# Minibinder variants against a Pseudomonadota thioesterase

The target is a thioesterase superfamily protein from Pseudomonadota. Its site combines an exposed strand, a neighbouring helix and nearby loops.

Target sequence: MSLPPGKEPALRILARPTDTNAAGDIFGGWLMSWTDIAGSIVAFRRARGRIVTVAVKDFDFIQPVYVDDLVSFYAEITKVGHTSLTVEVMVYAERKRGKETCERVASARLVYVALGKDRRPRPVPADDNFKNGYGNSSP

Starting minibinder, 83 residues: GEEEKLIEKVLSLFGKIKLRYDEDGEPFVNPGEFRAWFKTLEEYANKYSQESLEALVETLRKRDPELAAFLMKFFSQKLGVSQ

Here is the predicted structure of the unmutated complex.
């Protein structure tokens, strides 16, 4: 398989020996941490400010990540609530730094909440695409 | 010893995870609580036998069957744990 054509990953990271367990497989915790960071990037850009991760709805460990995998994280916002953003992250590994196969290795659904300067939830700003005559959509 | 302390840590962190439901009834957990627990469970899995891991997971099921069932969907294949 190939990486998603026409899309930019939020992150691309080389899996190194220091990220492995004793058996040589990359820690699942490592993958979860970077997946959250990848989702947070698209979330804070959309929220135009601080966000916090509030929910893990799904995390699928599809295939192992190995040393020398070039790991790419593709994050997309799938739902915008009042103060929340739901993000799907798809994770691909190009084996042996791209010398071998490209595999989908994980996916996740995460929820982030936009925070104000007081660190309390705040409305997610209106999208520029909300110019259809509806009332004030951005305070 | 060392094994017992790690088991206690896994159980303690598991007890801090709360299974919640959104407006649509979809289950979820807090990411920090889940990650802290899973990192510790994975550490245990890497240091001790598969039989020991299965016994620990069975203890989790007895403590909170609904939470354990939800979390098993995420990690059972990764850690080789029977459902």
């Amino acid at each position: 398989m190939s990486l998603p054509p026409g899309k930019e990953p939020a992150l691309r990271i080389l899996a190194r020996p220091t990220d492995t367990n004793a058996a040589g497989d990359i820690f699942g915790g490592w993958l979860m941490s970077w997946t959250d960071i990848a989702g947070s990037i698209v979330a804070f850009r959309r929220a135009r400010g601080r966000i916090v991760t509030v929910a893990v709805k799904d995390f699928d460990f599809i295939q192992p990540v190995y040393v020398d995998d070039l790991v790419s994280f593709y994050a997309e916002i799938t739902k915008v609530g009042h103060t929340s953003l739901t993000v799907e992250v798809m994770v691909y590994a190009e084996r042996k730094r791209g010398k071998e196969t490209c595999e989908r290795v994980a996916s996740a659904r995460l929820v982030y909440v936009a925070l104000g300067k007081d660190r309390r939830p705040r409305p997610v700003p209106a999208d520029d695409n909300f110019k259809n005559g509806y009332g004030n959509s951005s305070p | 010893g060392e094994e017992e302390k790690l088991i206690e840590k896994v159980l303690s962190l598991f007890g801090k995870i709360k299974l919640r439901y959104d407006e649509d009834g979809e289950p979820f957990v807090n990411p920090g609580e889940f990650r802290a627990w899973f990192k510790t469970l994975e550490e245990y899995a890497n240091k001790y036998s598969q039989e020991s891991l299965e016994a620990l997971v069975e203890t989790l099921r007895k403590r909170d069957p609904e939470l354990a069932a939800f979390l098993m969907k995420f990690f059972s294949q990764k850690l080789g744990v029977s459902q």

The target strand runs from Thr53 to Phe61, and the helix presents Gly28, Met32 and Asp36. The binder meets them mainly through strand 2 and helices 2 and 4. All structures and binding effects here are computed, not measured, and reflect a prediction model's judgement of the interface. Each step changes the incumbent, the best design so far, and is compared with it.

## Step 1: E26Q + E42L

With E26Q + E42L, predicted affinity falls sharply. Glu26, on binder strand 2, forms salt bridges with target Lys57 and Arg109, which neutral glutamine cannot keep. On binder helix 2, Leu42 rests against target Gly28 but lacks glutamate's hydrogen bond to that backbone, and binder Asn46 loses target Asn21. Either change could be responsible.

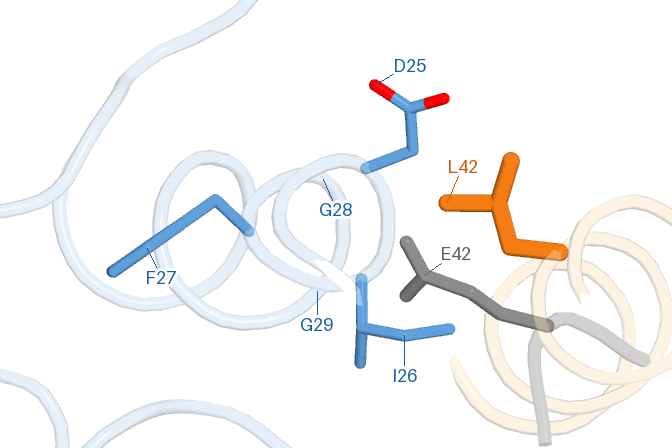
E42L beside target Phe27, Gly28 and Gly29, with the old side chain gray, the new one orange and target residues blue. Only one of the repeated predictions is pictured each time, with dashes for its possible hydrogen bonds; the description keeps to bonds found in a majority of the models.

## Step 2: P27W + Q77Y

P27W + Q77Y scores far below the incumbent. Binder Pro27, on strand 2, only grazes target Lys57, as binder Gln77, on helix 4, does target Ile62. The variant cannot be placed reliably on the target, so contacts do not explain the drop.

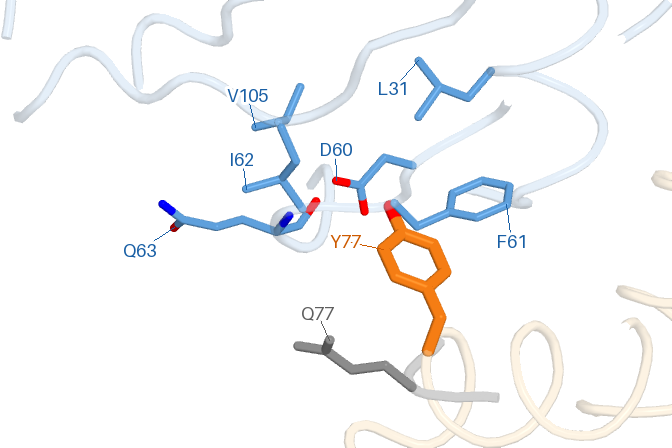
Q77Y near target Asp60, Phe61 and Ile62, with the variant laid onto the earlier design's pose.

## Step 3: F28Y + F70Y

The modelled interface deteriorates with F28Y + F70Y. Binder Tyr28 lies against target Ala55 and Lys57, as phenylalanine does. On helix 4, binder Tyr70 turns a marginal contact into a hydrogen bond to the target Lys57 backbone, while binder Pro31 loses target Val56. The new bond may not repay the cost of removing hydroxyl groups from water.

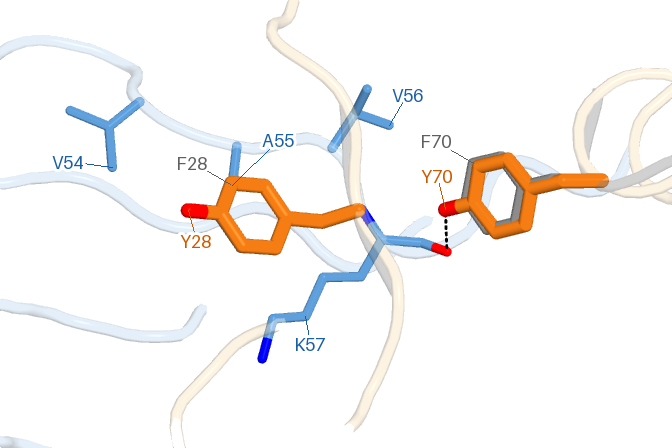
F28Y + F70Y beside target Ala55, Val56 and Lys57.

## Step 4: F38R + F74Q

F38R + F74Q underperforms in silico. On helix 2, binder Arg38 keeps phenylalanine's contacts with target Met32 and Phe61 but loses Gly28. On helix 4, binder Gln74 gives up the packing against target Asp58 and Phe59. Although binder Phe34 now reaches target Phe59, polar side chains probably suit this largely hydrophobic patch poorly.

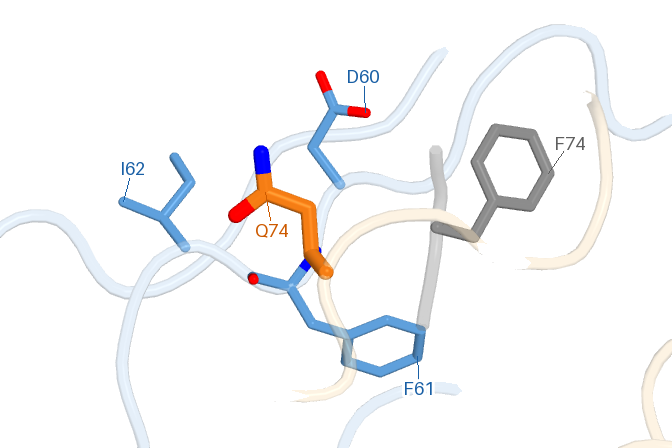
F74Q near target Asp60, Phe61 and Ile62, with the old binder laid onto the new pose.

## Step 5: F28I + E42L

F28I + E42L is predicted to destabilize the complex severely. The binder loses the ring that covers target Ala55 and Lys57, along with the carboxylate that bonds to the target Gly28 backbone. No dependable binding geometry emerges, so the new contacts are unknown.

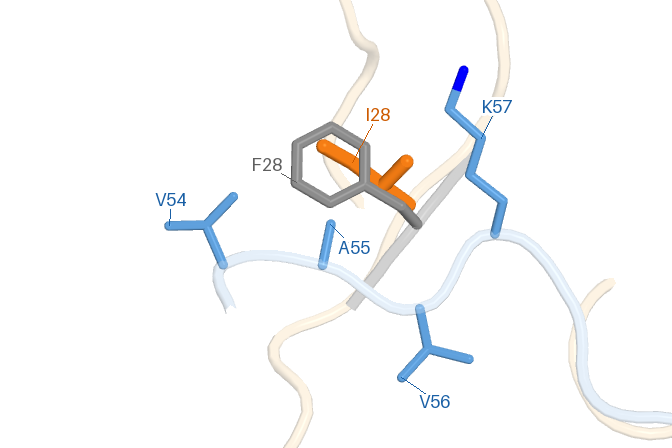
F28I with target Ala55, Val56 and Lys57.

## Step 6: R35Q + E42K

Under R35Q + E42K, predicted affinity falls. On helix 2, binder Gln35 still touches target Met32 but lacks arginine's contact with Ser33 and salt bridge to Asp36. Binder Lys42 finds no lasting partner in place of target Phe27 and Gly28. Lysine cannot accept a hydrogen bond from a backbone amide, which may contribute.

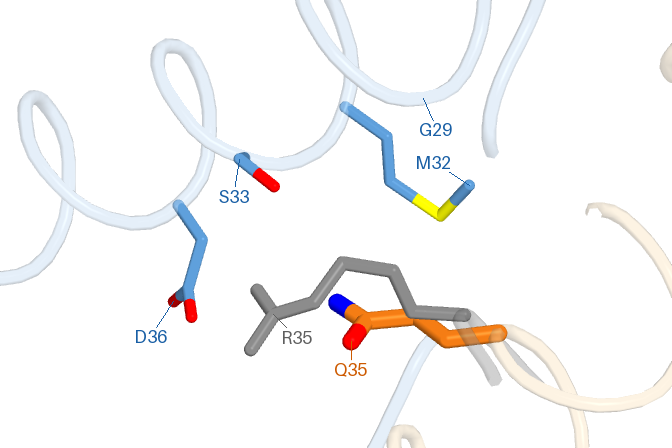
R35Q beside target Met32, Ser33 and Asp36.

## Step 7: E42W + F74I

E42W + F74I scores below the incumbent. Binder Trp42 stays against target Phe27 without the hydrogen bond to Gly28. Binder Ile74 keeps target Phe59 and trades Asp58 for Phe61, which binder Lys78 no longer touches. Both new side chains find aromatic partners, but that apparently does not replace what is lost.

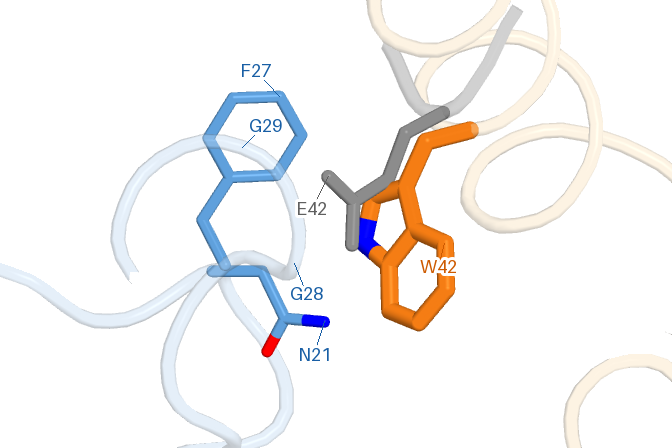
E42W near target Asn21, Phe27 and Gly28.

## Step 8: F74M + F75I

With F74M + F75I, predicted affinity rises sharply, and the variant replaces the start as the incumbent. Binder Met74 retains phenylalanine's contacts with target Asp58 and Phe59. Binder Ile75 brushes target Met32 and Phe61, whereas Phe75 has no consistent partner, and binder Gln77 gains a hydrogen bond to the target Phe61 backbone. Slimmer hydrophobic side chains may let helix 4 settle better, though neither change can be credited alone.

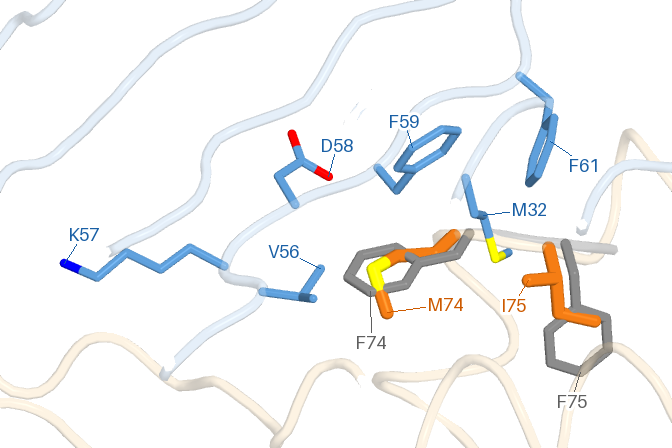
F74M + F75I with target Met32, Asp58, Phe59 and Phe61.

## Step 9: F28Y + F70Y

F28Y + F70Y, now made on the new incumbent, again underperforms in silico. Binder Tyr28 preserves the contacts with target Ala55 and Lys57. Binder Tyr70 hydrogen-bonds to the backbone of target Val56 and Lys57, residues that phenylalanine only skims. Added hydrogen bonds do not guarantee a better prediction.

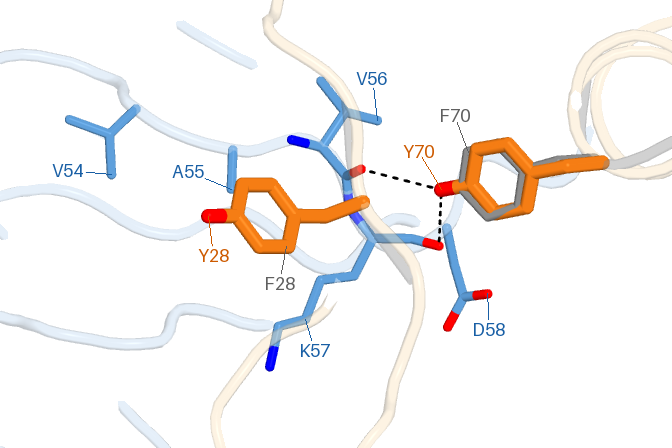
F28Y + F70Y along target Val54 to Asp58.

## Step 10: E42T + N46S

E42T + N46S is predicted to destabilize the complex. Binder Thr42 touches target Asp25 instead of Phe27 and Gly28, and binder position 46 swaps faint contacts with target Asn21 and Phe27 for one with Ala23. Binder Gln77 and Lys78 also lose their hydrogen bonds to the target backbone. Threonine may be too short to stand in for glutamate.

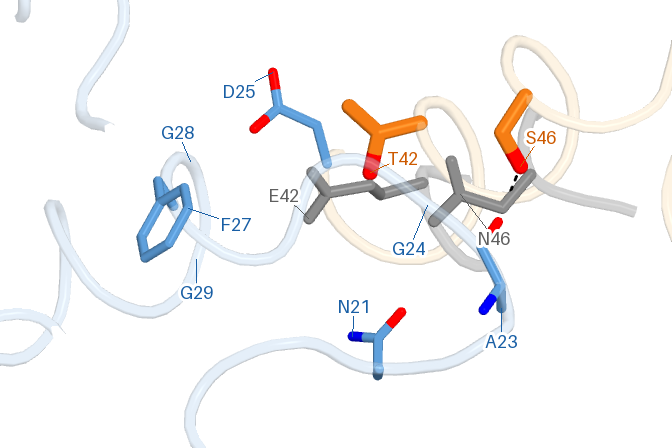
E42T + N46S near target Asn21, Ala23, Asp25 and Phe27.

## Step 11: E26P + E42H

The modelled interface deteriorates greatly with E26P + E42H. The changes remove the binder carboxylates that engage target Lys57, Arg109 and the Gly28 backbone, and proline may also distort strand 2. The variant's placement is too uncertain to describe new contacts.

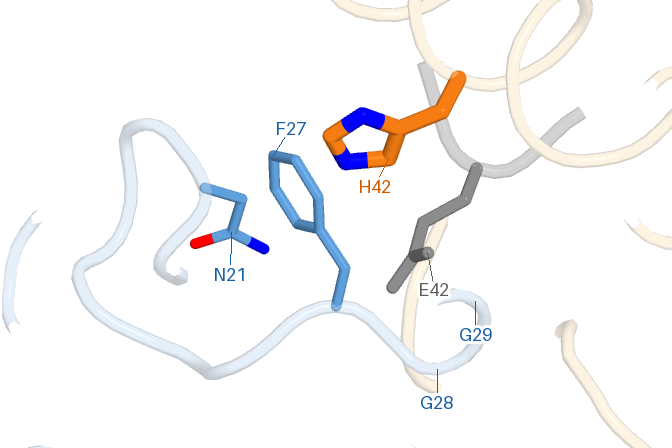
E42H with target Asn21, Phe27 and Gly28.

## Step 12: P31F + Q77K

P31F + Q77K outperforms the incumbent in silico and is carried forward. On helix 2, binder Pro31 touches only target Thr53 to Val56. Phe31 also reaches target Met32, Asp36 and Leu110, and its backbone hydrogen-bonds to that of Val54. The ring plausibly fills space between the target's strand and helix.

Binder Lys77 exchanges glutamine's hydrogen bonds to the target backbone for a salt bridge with Asp60 and packing against Ile62. Binder Arg35 trades its salt bridge with target Asp36 for a hydrogen bond to Ser33. Either change may contribute to the gain.

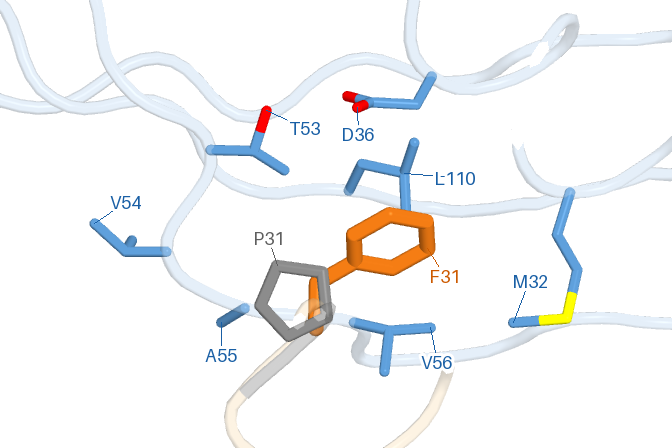
P31F among target Met32, Asp36, Val54, Val56 and Leu110.

## Step 13: F34P + K78Y

Predicted affinity falls steeply with F34P + K78Y. Binder Phe34 sits against target Met32 and Val56, whereas proline makes no stable contact and may disrupt helix 2. Binder Tyr78 keeps target Phe61 but bonds to the backbone of Gly28 instead of Ile26. Next to it, binder Lys77 loses target Asp60 and Ile62.

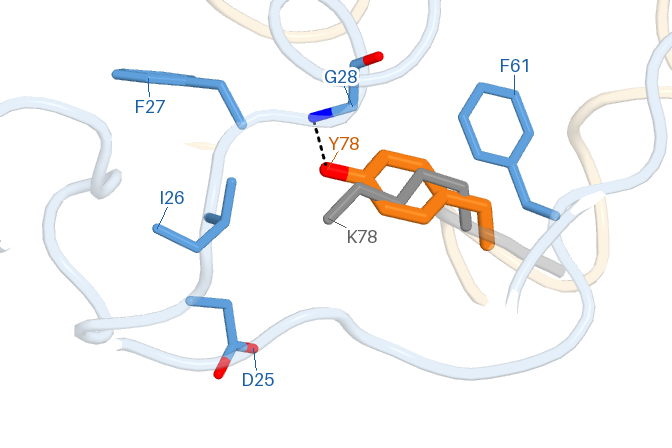
K78Y beside target Ile26, Gly28 and Phe61.

## Step 14: R35T + K77Y

R35T + K77Y scores about level with the incumbent, which stays. Binder Thr35 keeps target Met32 without the hydrogen bond to Ser33, and binder Tyr77 leans on target Phe61 instead of Asp60 and Ile62. Both positions appear tolerant. This hints that P27W is the larger problem in step 2, although the backgrounds differ.

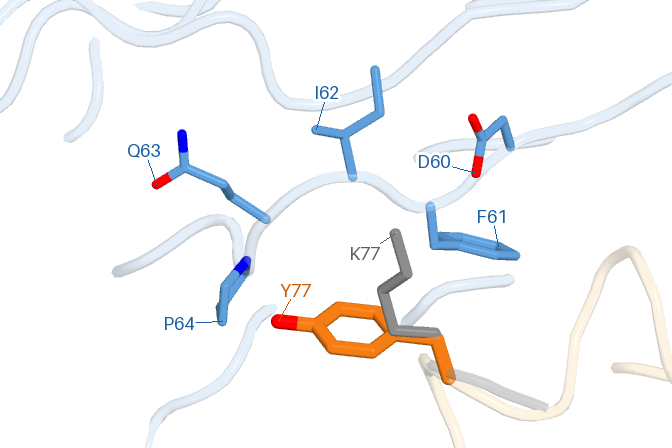
K77Y near target Asp60, Phe61 and Ile62.

## Step 15: R35K + F70G

R35K + F70G leaves predicted affinity essentially unchanged and is not kept. Like arginine, binder Lys35 touches target Met32 and hydrogen-bonds to Ser33. Binder Gly70 loses only glancing contacts with target Val56 and Lys57, suggesting that the ring adds little to the interface. Binder Lys77 swaps its salt bridge for a hydrogen bond to the target Ile62 backbone.

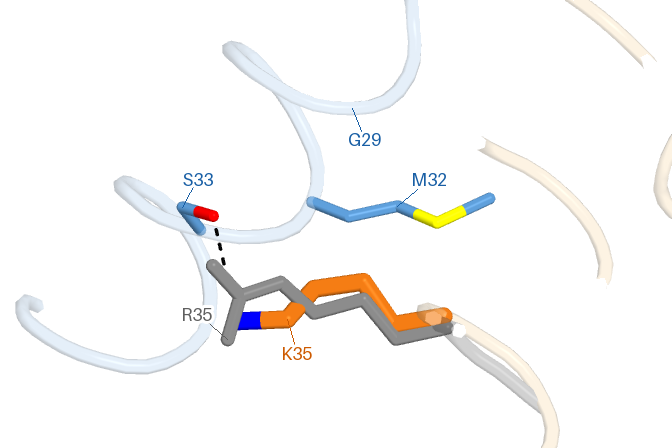
R35K with target Gly29, Met32 and Ser33.

## Step 16: F31V + K77L

With F31V + K77L, the modelled interface deteriorates. Binder Val31 keeps the backbone hydrogen bond to target Val54 but no longer reaches Met32, Asp36, Val56 or Leu110. Binder Leu77 loses the salt bridge and only grazes target Phe61 and Ile62. Since steps 14 and 15 shed that bridge without evident cost, the missing ring is the likelier cause.

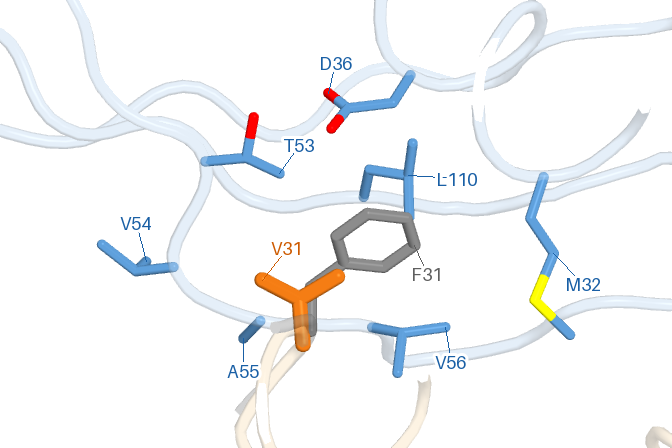
F31V among target Met32, Asp36, Val54, Val56 and Leu110.

## The final design: P31F + F74M + F75I + Q77K

The best design overall carries the changes from steps 8 and 12. It scores far above the start, and its interface is predicted with confidence.

Final sequence: GEEEKLIEKVLSLFGKIKLRYDEDGEPFVNFGEFRAWFKTLEEYANKYSQESLEALVETLRKRDPELAAFLMKMISKKLGVSQ

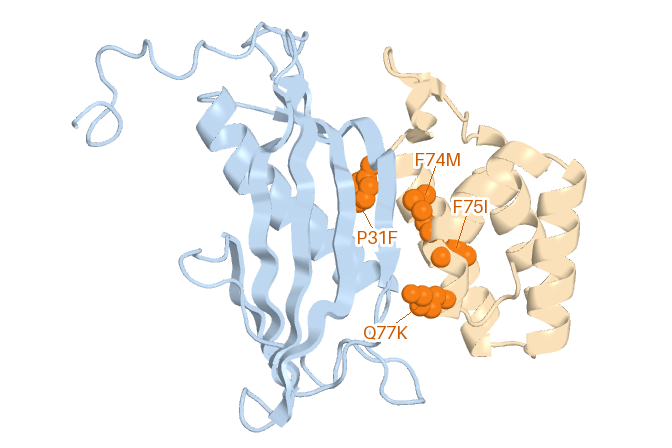
The whole final complex, with the target pale blue, the binder pale orange and side chains that differ from the start as orange spheres.

## What this target wants from a binder

The predictions favor a hydrophobic centre, with binder Phe31, Phe34 and Phe38 covering the surface around target Met32, Val56 and Phe61. On binder helix 4, they prefer Met74 and Ile75 together over a pair of phenylalanines. On strand 2, binder Phe28 covers target Ala55 and Lys57, while binder Val29 pairs with the target Val56 backbone.

Around this centre, they favor specific polar partners. Binder Asp22, Glu23, Asp24 and Glu26 face the positive charges of target Lys57, Lys79 and Arg109. Binder Glu42 bonds to the backbone of target Gly28 and Gly29, and binder Lys78 to that of target Ile26. Binder positions 35 and 77 appear more permissive.

Because changes come in pairs, advice on single binder positions is an inference. The most consistent warning is against replacing Glu42, as every variant without it scores lower. The predictions also disfavor variants with an uncharged residue at 26, tryptophan at 27, a small side chain at 31, proline at 34, polar residues at both 38 and 74, or tyrosines at both 28 and 70.